# Side-chain changes in a minibinder against an RNA 2',3'-cyclic phosphodiesterase

Target, RNA 2',3'-cyclic phosphodiesterase from Hyphomonadaceae: MIRLFAGLPVPGDIADRLEPLQKGVDGARWRDRSHFHVTLGFFGEMTEPVAEELDAEIGELSPPQFDLEIEGVGWFGRKEPSSLFATVKRSPVLDQLAGDCRKAAARIGLSPDAKPFKPHITLAYLNNVQLEAAMTWSERWQVLRAGPWTADRFHLFESITREGKKSIYEPVADYPLGG

Starting minibinder: GNWVIISVEAYKFGDDTWFSVVVEKEDDDDDEDVEEEIRIIIRKLWKAAIKAIEKFDEEEEEDGDKEIDVRIRVKINLDDDDEEEEIVVEVEIE

Backbone model:
């Protein structure tokens, strides 16, 4: 069984803009910049033959290149904050790509995560962090803006879960955008 | 004038919640008094958005997952003697 998701990479100059935010919250497990990404769709666990079908279906997509832009920050979790993130501005092309990836998975019988598309870049996973701390961190960085940058490819990533540790993401397929 | 736009979002889908903020300022100067005022406003807006989510959550006992999205946008003119604020509140429940 292999766990896959589709995602856009974050270039080094954008990661340079994000790293200064990765401080000031006790209990934060700050992500290494090599793992920054924008998730397009999470497909769950599957067999390797099904993963090959998914790769083929996603490979049939012909999405254009488009720009990405970071606007602001936030967090997940109401009573127990679970992660801190930078917000990625929505756009019609980004929404379409995320939707097309989820449709490709559905066509081969996968059940992609039904959560609405909220593009973001996770900066930390949180353990035992108070709501006040997430609010204070977000207030500090409310003016964050980065980009635009051109997305010229996306990947299938394998998500490898380690007990009590953050997931490891390994690219297993690469798809150029706009030709 | 000297304006500030503060945008906050509080979002709920099932057990998942999301909170975000972005501020746009006409002048990017780091005036400490302005920054403190912005932080106070952001905190109040988030508390209001959280209360709104809790109120709709109590009132919505339906089958299936509901999406609650509270977006508050406030535009403030910092140099105007008039206290004219434009406040846009959007709430979507599906």
């Amino acid at each position: 069984m292999i766990r896959l998701f589709a995602g856009l990479p974050v270039p080094g100059d954008i990661a340079d803009r994000l790293e200064p935010l990765q401080k000031g919250v006790d209990g934060a497990r700050w992500r290494d910049r090599s793992h920054f990404h924008v998730t397009l769709g999470f497909f769950g666990e599957m067999t390797e033959p099904v993963a090959e079908e998914l790769d083929a279906e996603i490979g049939e997509l012909s999405p254009p290149q488009f720009d990405l832009e970071i606007e602001g920050v936030g967090w997940f979790g109401r009573k127990e904050p679970s992660s801190l993130f930078a917000t990625v501005k929505r756009s019609p092309v980004l929404d379409q790509l995320a939707g097309d990836c989820r449709k490709a998975a559905a066509r081969i019988g996968l059940s992609p995560d039904a959560k609405p598309f909220k593009p973001h870049i996770t900066l930390a996973y949180l353990n035992n962090v108070q709501l006040e701390a997430a609010m204070t961190w977000s207030e500090r960085w409310q003016v964050l803006r980065a980009g635009p940058w051109t997305a010229d490819r996306f990947h299938l990533f394998e998500s490898i879960t380690r007990e009590g540790k953050k997931s490891i993401y390994e690219p297993v397929a690469d798809y150029p955008l706009g030709g | 004038g000297n304006w500030v736009i503060i945008s906050v979002e509080a979002y709920k889908f099932g057990d998942d919640t999301w909170f975000s903020v972005v501020v746009e300022k006409e002048d990017d100067d780091d005036d400490e008094d302005v920054e403190e005022e912005i932080r106070i406003i952001i905190r109040k807006l988030w508390k209001a958005a959280i209360k709104a989510i809790e109120k709709f959550d109590e009132e919505e006992e339906e089958d299936g997952d509901k999406e609650i999205d509270v977006r508050i946008r406030v535009k403030i003119n910092l140099d105007d003697d008039d206290e004219e604020e434009e406040i846009v509140v959007e709430v979507e429940i599906e």

All structures and binding outcomes here were predicted, with no laboratory measurements behind them.

## 1. D16→F, F19→Y, V23→T

With D16→F, F19→Y and V23→T, all in the binder's second strand, computed binding went up. D16 had formed a salt bridge with target K115, whereas phenylalanine lay against target F76, K115 and P116. Y19 and T23 preserved backbone hydrogen bonds to target W75 and Q142, but lost contact with target R78 and V143, respectively. Binder E9 also lost its salt bridge to target K118.

Covering nonpolar surface with F16 may have outweighed those losses, though no substitution was isolated. This candidate became the working design.

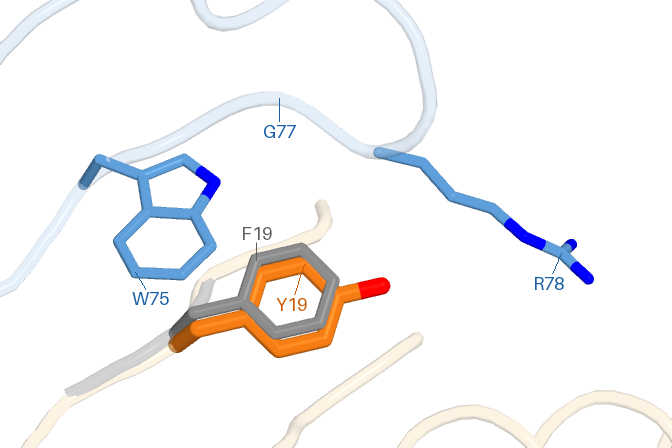
F19→Y near target W75, G77 and R78, with the old side chain gray, the new one orange and target residues blue. These views use one predicted model apiece and draw its polar contacts as dashes; the text counts only contacts that most of the models share.

## 2. F16→M, Y19→E, V21→A, R39→Y

Computed binding went down sharply after F16→M, Y19→E, V21→A and R39→Y, and no reliable complex emerged. The substitutions removed the rings beside target F76 and W75, shortened the valine against target S138 and Q142, and replaced a first-helix arginine near target E139. Lost packing along the second strand was a plausible cause. The candidate was dropped.

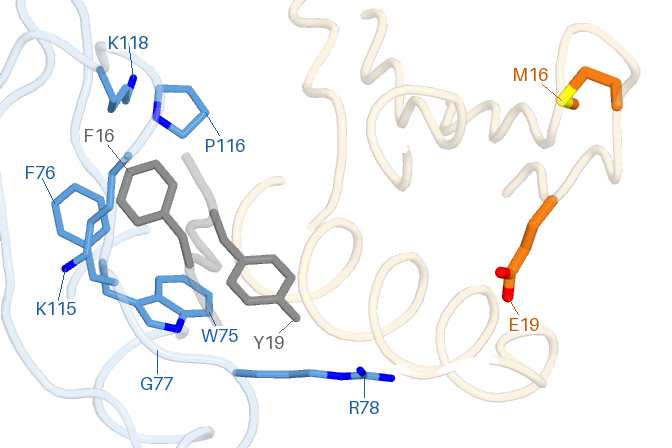
Y19→E and F16→M, overlaid on the earlier pose near target W75, F76, K115 and P116.

## 3. T17→V

The single second-strand substitution T17→V sent computed binding up. Both residues made a backbone hydrogen bond to target G77 and rested against G77 and R78, so the contacts did not explain the gain. Valine swaps threonine's hydroxyl for a methyl, which may have better suited the aliphatic part of that arginine. V17 joined the working design.

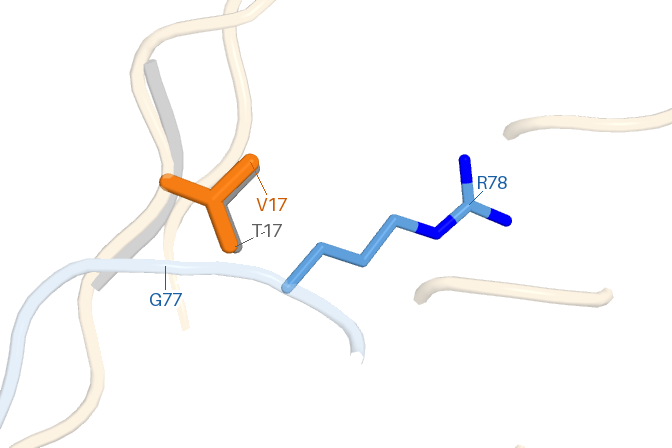
T17→V beside target G77 and R78.

## 4. Y11→F, F13→K, F16→V, D57→H

Together, Y11→F, F13→K, F16→V and D57→H drove computed binding far down, leaving the binder's placement uncertain. Binder Y11 and F13, on the first strand, had joined F16 around target P116, while D57 in the first helix had paired with target R78. Removing rings and an acid near a positively charged surface could have hurt in several ways. None was kept.

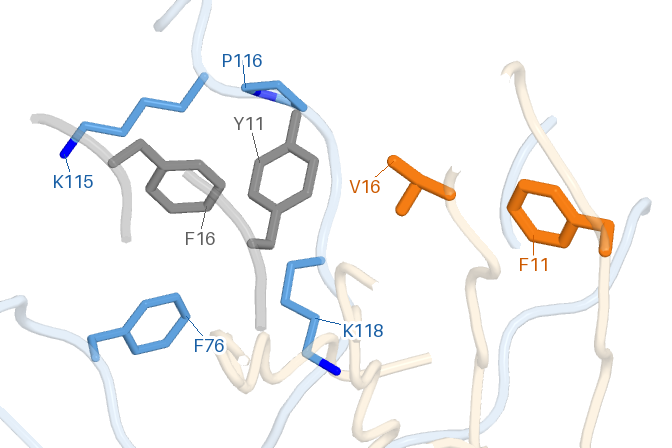
F16→V and Y11→F, superimposed on the earlier pose by target F76, K115, P116 and K118.

## 5. V21→H, T23→I, W46→G

The candidate carrying V21→H, T23→I and W46→G saw computed binding go down steeply, with no dependable pose. Binder W46 had reached from the first helix to target W75, M135 and E139 and hydrogen-bonded to S138. Glycine offers no side chain and tends to weaken helices. The larger strand residues might also have crowded target Q142. The working design stood.

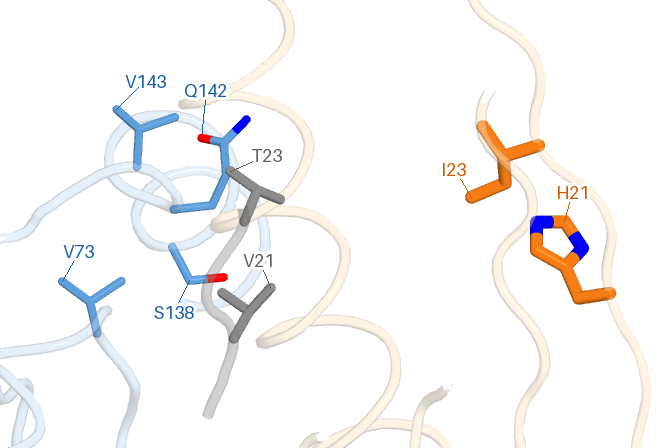
V21→H and T23→I, laid over the earlier pose near target V73, S138, Q142 and V143.

## 6. F16→L, S20→A, W46→L

F16→L, S20→A and W46→L brought computed binding down a long way, and the complex could not be modelled convincingly. Binder S20 had only grazed the target around F85 and T87, so the lost rings at binder positions 16 and 46 were likelier suspects. Leucine is hydrophobic but lacks their flat faces. The set was discarded.

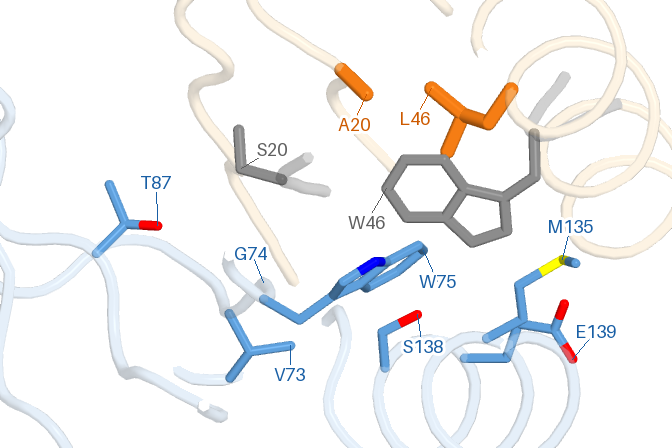
W46→L and S20→A, placed on the earlier pose near target W75, T87, M135 and S138.

## 7. V22→A

On its own, V22→A made computed binding go down heavily, with no trustworthy pose. The second-strand valine had rested against target E71 and G72. Alanine is a poorer strand former and has no polar group to offer the glutamate, though neither point securely explained so large an effect. V22 stayed.

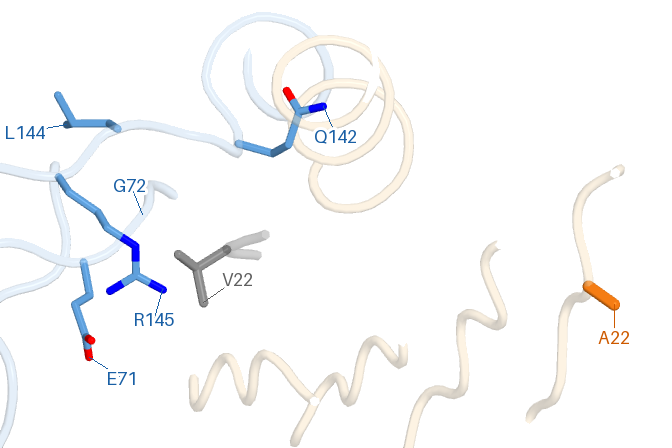
V22→A, overlaid on the earlier pose near target E71, G72 and R145.

## 8. F13→L, R39→I, R43→Y, D57→E

Computed binding went far down with F13→L, R39→I, R43→Y and D57→E, and the binding mode became unclear. Binder R43, in the first helix, had formed salt bridges with target E132 and E139, hydrogen-bonded to T136 and touched M135. Neutral tyrosine could not reproduce that charge pairing, a possible cause. The other substitutions altered binder residues near target P116, E139 and R78. All were set aside.

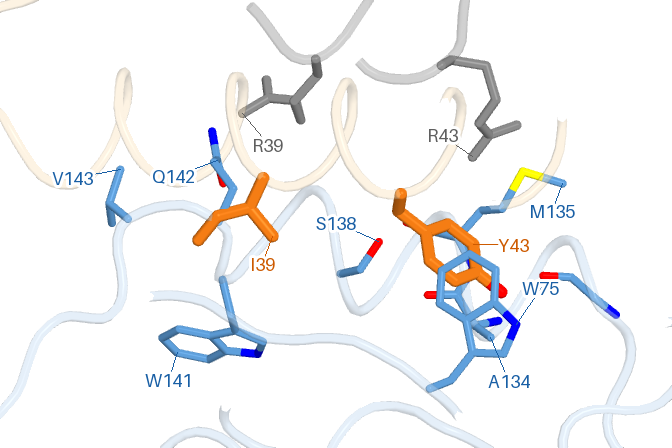
R43→Y and R39→I, superimposed on the earlier pose near target L131, M135, S138 and Q142.

## 9. K12→A, F16→Y, W18→S, R43→H

Combining K12→A, F16→Y, W18→S and R43→H pushed computed binding down greatly and gave no credible complex. Removing binder K12 should have eased repulsion from target R78. However, serine could not cover target F76, F85 and K118 as the second strand's W18 had, and short, mostly neutral histidine was a poor stand-in for R43. The working design was retained.

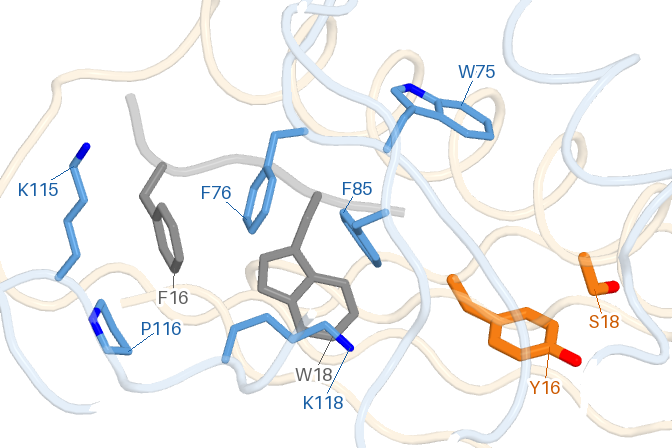
W18→S and F16→Y, laid over the earlier pose by target F76, F85, P116 and K118.

## 10. V21→I

V21→I alone took computed binding down sharply, without a reliable pose. Binder V21 had sat against target S138 and Q142 while its backbone hydrogen-bonded to target V73. Isoleucine adds just one carbon, which suggested little spare room where the strands paired. The substitution was rejected.

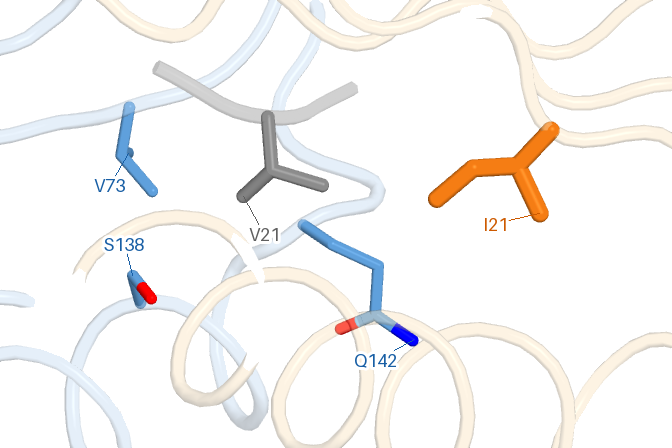
V21→I, placed on the earlier pose among target V73, S138 and Q142.

## 11. F16→V

When F16→V was tested by itself, computed binding went down steeply and the binder found no convincing position. The phenylalanine had spanned target F76, K115, P116 and K118, a patch probably beyond valine's reach. This substitution could therefore have been enough to account for candidate 4's drop. F16 remained.

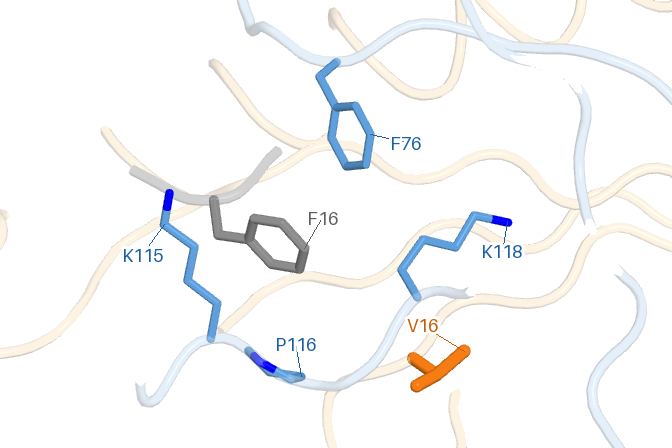
F16→V, overlaid on the earlier pose beside target F76, K115, P116 and K118.

## 12. W18→D

Following W18→D, computed binding went down by a wide margin. Aspartate still touched target F76 and F85 but lost tryptophan's contact with K118. New contacts from binder E9 and Y11 to target K118, and from binder S20 to target F85, did not compensate. A small, charged group probably made a poor partner for the target's aromatic rings, and W18 was kept.

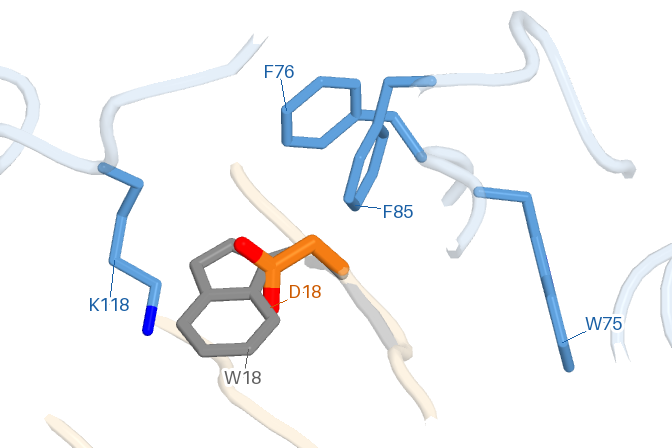
W18→D near target W75, F76, F85 and K118.

## 13. V22→S, W46→F, E85→L, V88→T

Computed binding went up with V22→S, W46→F, E85→L and V88→T. Binder F46 gave up tryptophan's hydrogen bond to target S138 but nestled against W75, M135, S138 and E139. Binder S22 kept contact with target E71 and lost G72, while S20 settled against target F85. The other substitutions, on the binder's fourth strand, made no lasting target contact.

No substitution could be credited alone. Still, the hydrogen bond from binder position 46 appeared dispensable, and small size alone seemed not to explain the earlier alanine result at 22. This became the working design.

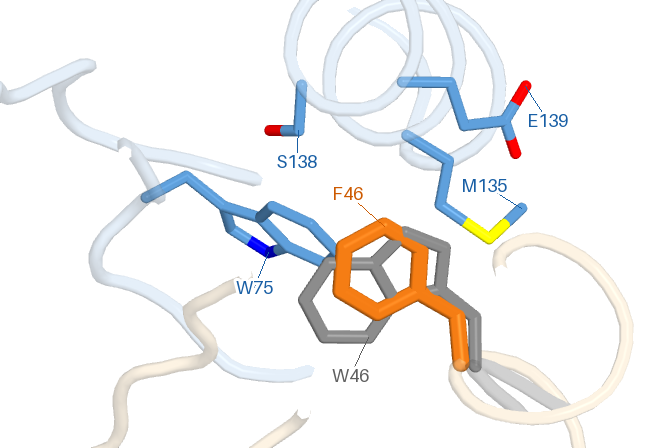
W46→F against target W75, M135, S138 and E139.

## 14. D82→G

With D82→G, computed binding held about level. Neither residue at this binder loop position touched the target consistently, which fit the neutral result. The working design kept D82.

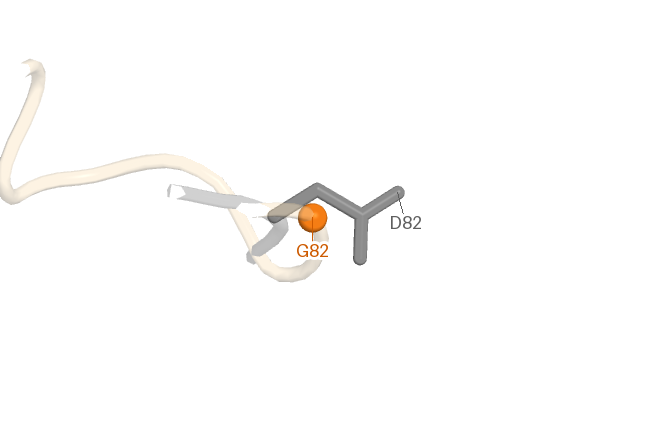
D82→G, with no target residue close enough to be drawn.

## 15. V21→I, I42→L, E67→Q

V21→I, I42→L and E67→Q moved computed binding down. This time binder I21 held its backbone bond and added packing against target V73. L42, in the first helix, met target E139 and Q142 as isoleucine had, and third-strand Q67 lost a faint contact with target P116.

Binder E9 and Y11 gained target K118, F13 left target P116, and S20 shifted from target F85 to T87. The bulkier I21 may have nudged the binder out of its preferred fit, but it was not isolated here. The candidate was dropped.

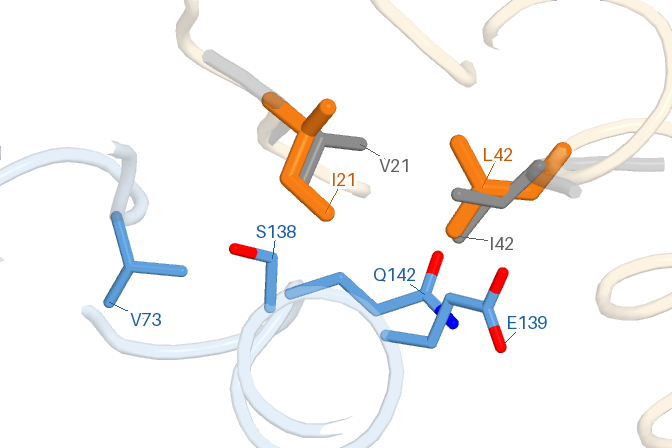
V21→I and I42→L near target V73, S138, E139 and Q142.

## 16. F16→Y, Y19→V, E24→D, F46→K

A large drop in computed binding followed F16→Y, Y19→V, E24→D and F46→K. Binder K46 hydrogen-bonded to target S138, Q142 and the M135 backbone, but lost phenylalanine's contacts with W75 and E139. Binder Y16 and F13 both lost target P116. V19 still met target W75, and D24, like glutamate, only brushed target R145.

The new polar contacts apparently could not repay the lost aromatic packing. Nothing was carried forward.

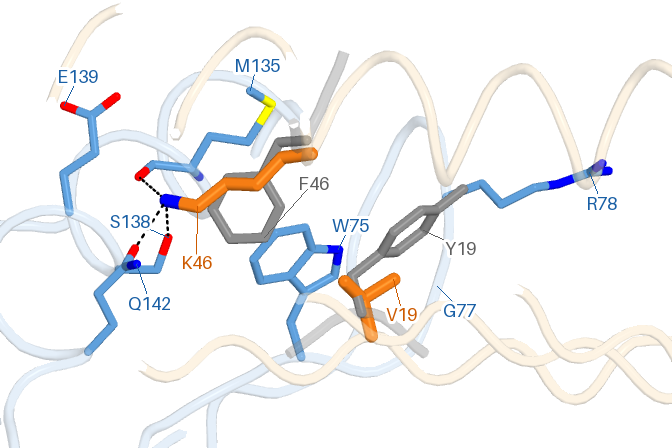
F46→K and Y19→V near target W75, M135, S138 and Q142.

## 17. S20→V, E24→P, I42→Y, R43→Q

After S20→V, E24→P, I42→Y and R43→Q, computed binding went down severely, and no pose was dependable. Glutamine removed the charge that had paired with target E132 and E139. Valine and tyrosine added bulk near target F85 and Q142, respectively, and proline could have distorted the binder's second strand. Any of these might have contributed, and the working design stood.

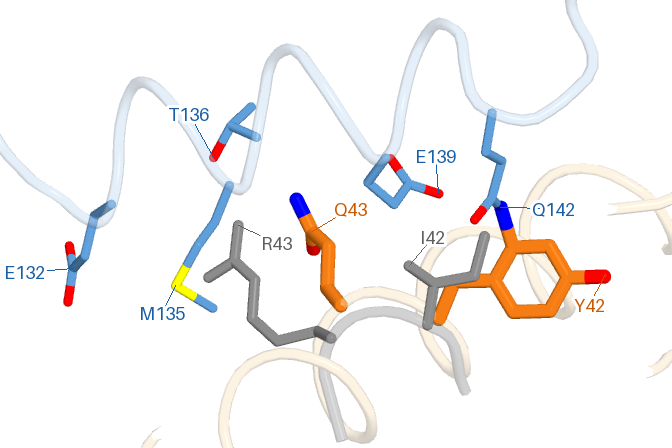
R43→Q and I42→Y, superimposed on the earlier pose near target E132, T136, E139 and Q142.

## What the predictions favored

Candidate 13 was the best overall, with a confidently modelled interface and computed binding far above the start. It carried D16→F, T17→V, F19→Y, V22→S, V23→T, W46→F, E85→L and V88→T.

Final minibinder: GNWVIISVEAYKFGDFVWYSVSTEKEDDDDDEDVEEEIRIIIRKLFKAAIKAIEKFDEEEEEDGDKEIDVRIRVKINLDDDDEELEITVEVEIE

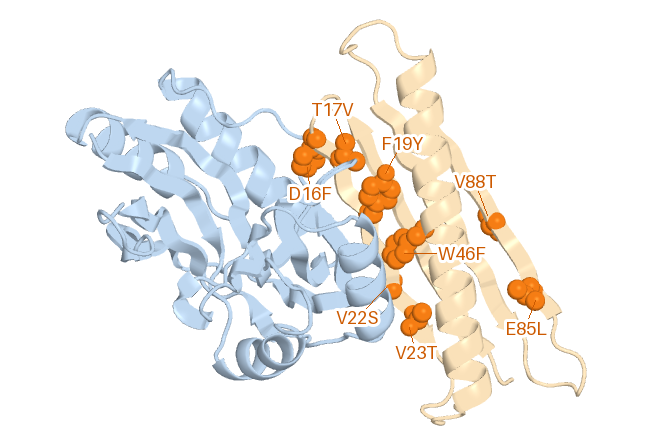
The whole final complex, with the target pale blue, the binder pale orange and side chains that differ from the start as orange spheres.

The predictions favored a binder strand whose positions 17, 19, 21 and 23 made backbone hydrogen bonds to target G77, W75, V73 and Q142. Single substitutions gave the firmest preferences: F16 and W18 to cover the target surface around F76, F85 and P116, valine over threonine at 17, and valine over isoleucine at 21. Binder position 22 accepted valine, or serine alongside other changes.

On the binder's first helix, the predictions favored an aromatic residue at 46 against target W75 and M135, arginine at 43 for target E132 and E139, and an acid at 57 for target R78. These preferences were less certain, since none was tested alone.

The changes to avoid, according to the predictions, were shrinking F16, putting an acid in place of W18, enlarging V21 and using alanine at 22. Every candidate that gave up the ring at binder position 46 or the arginine at 43 also had much lower computed binding.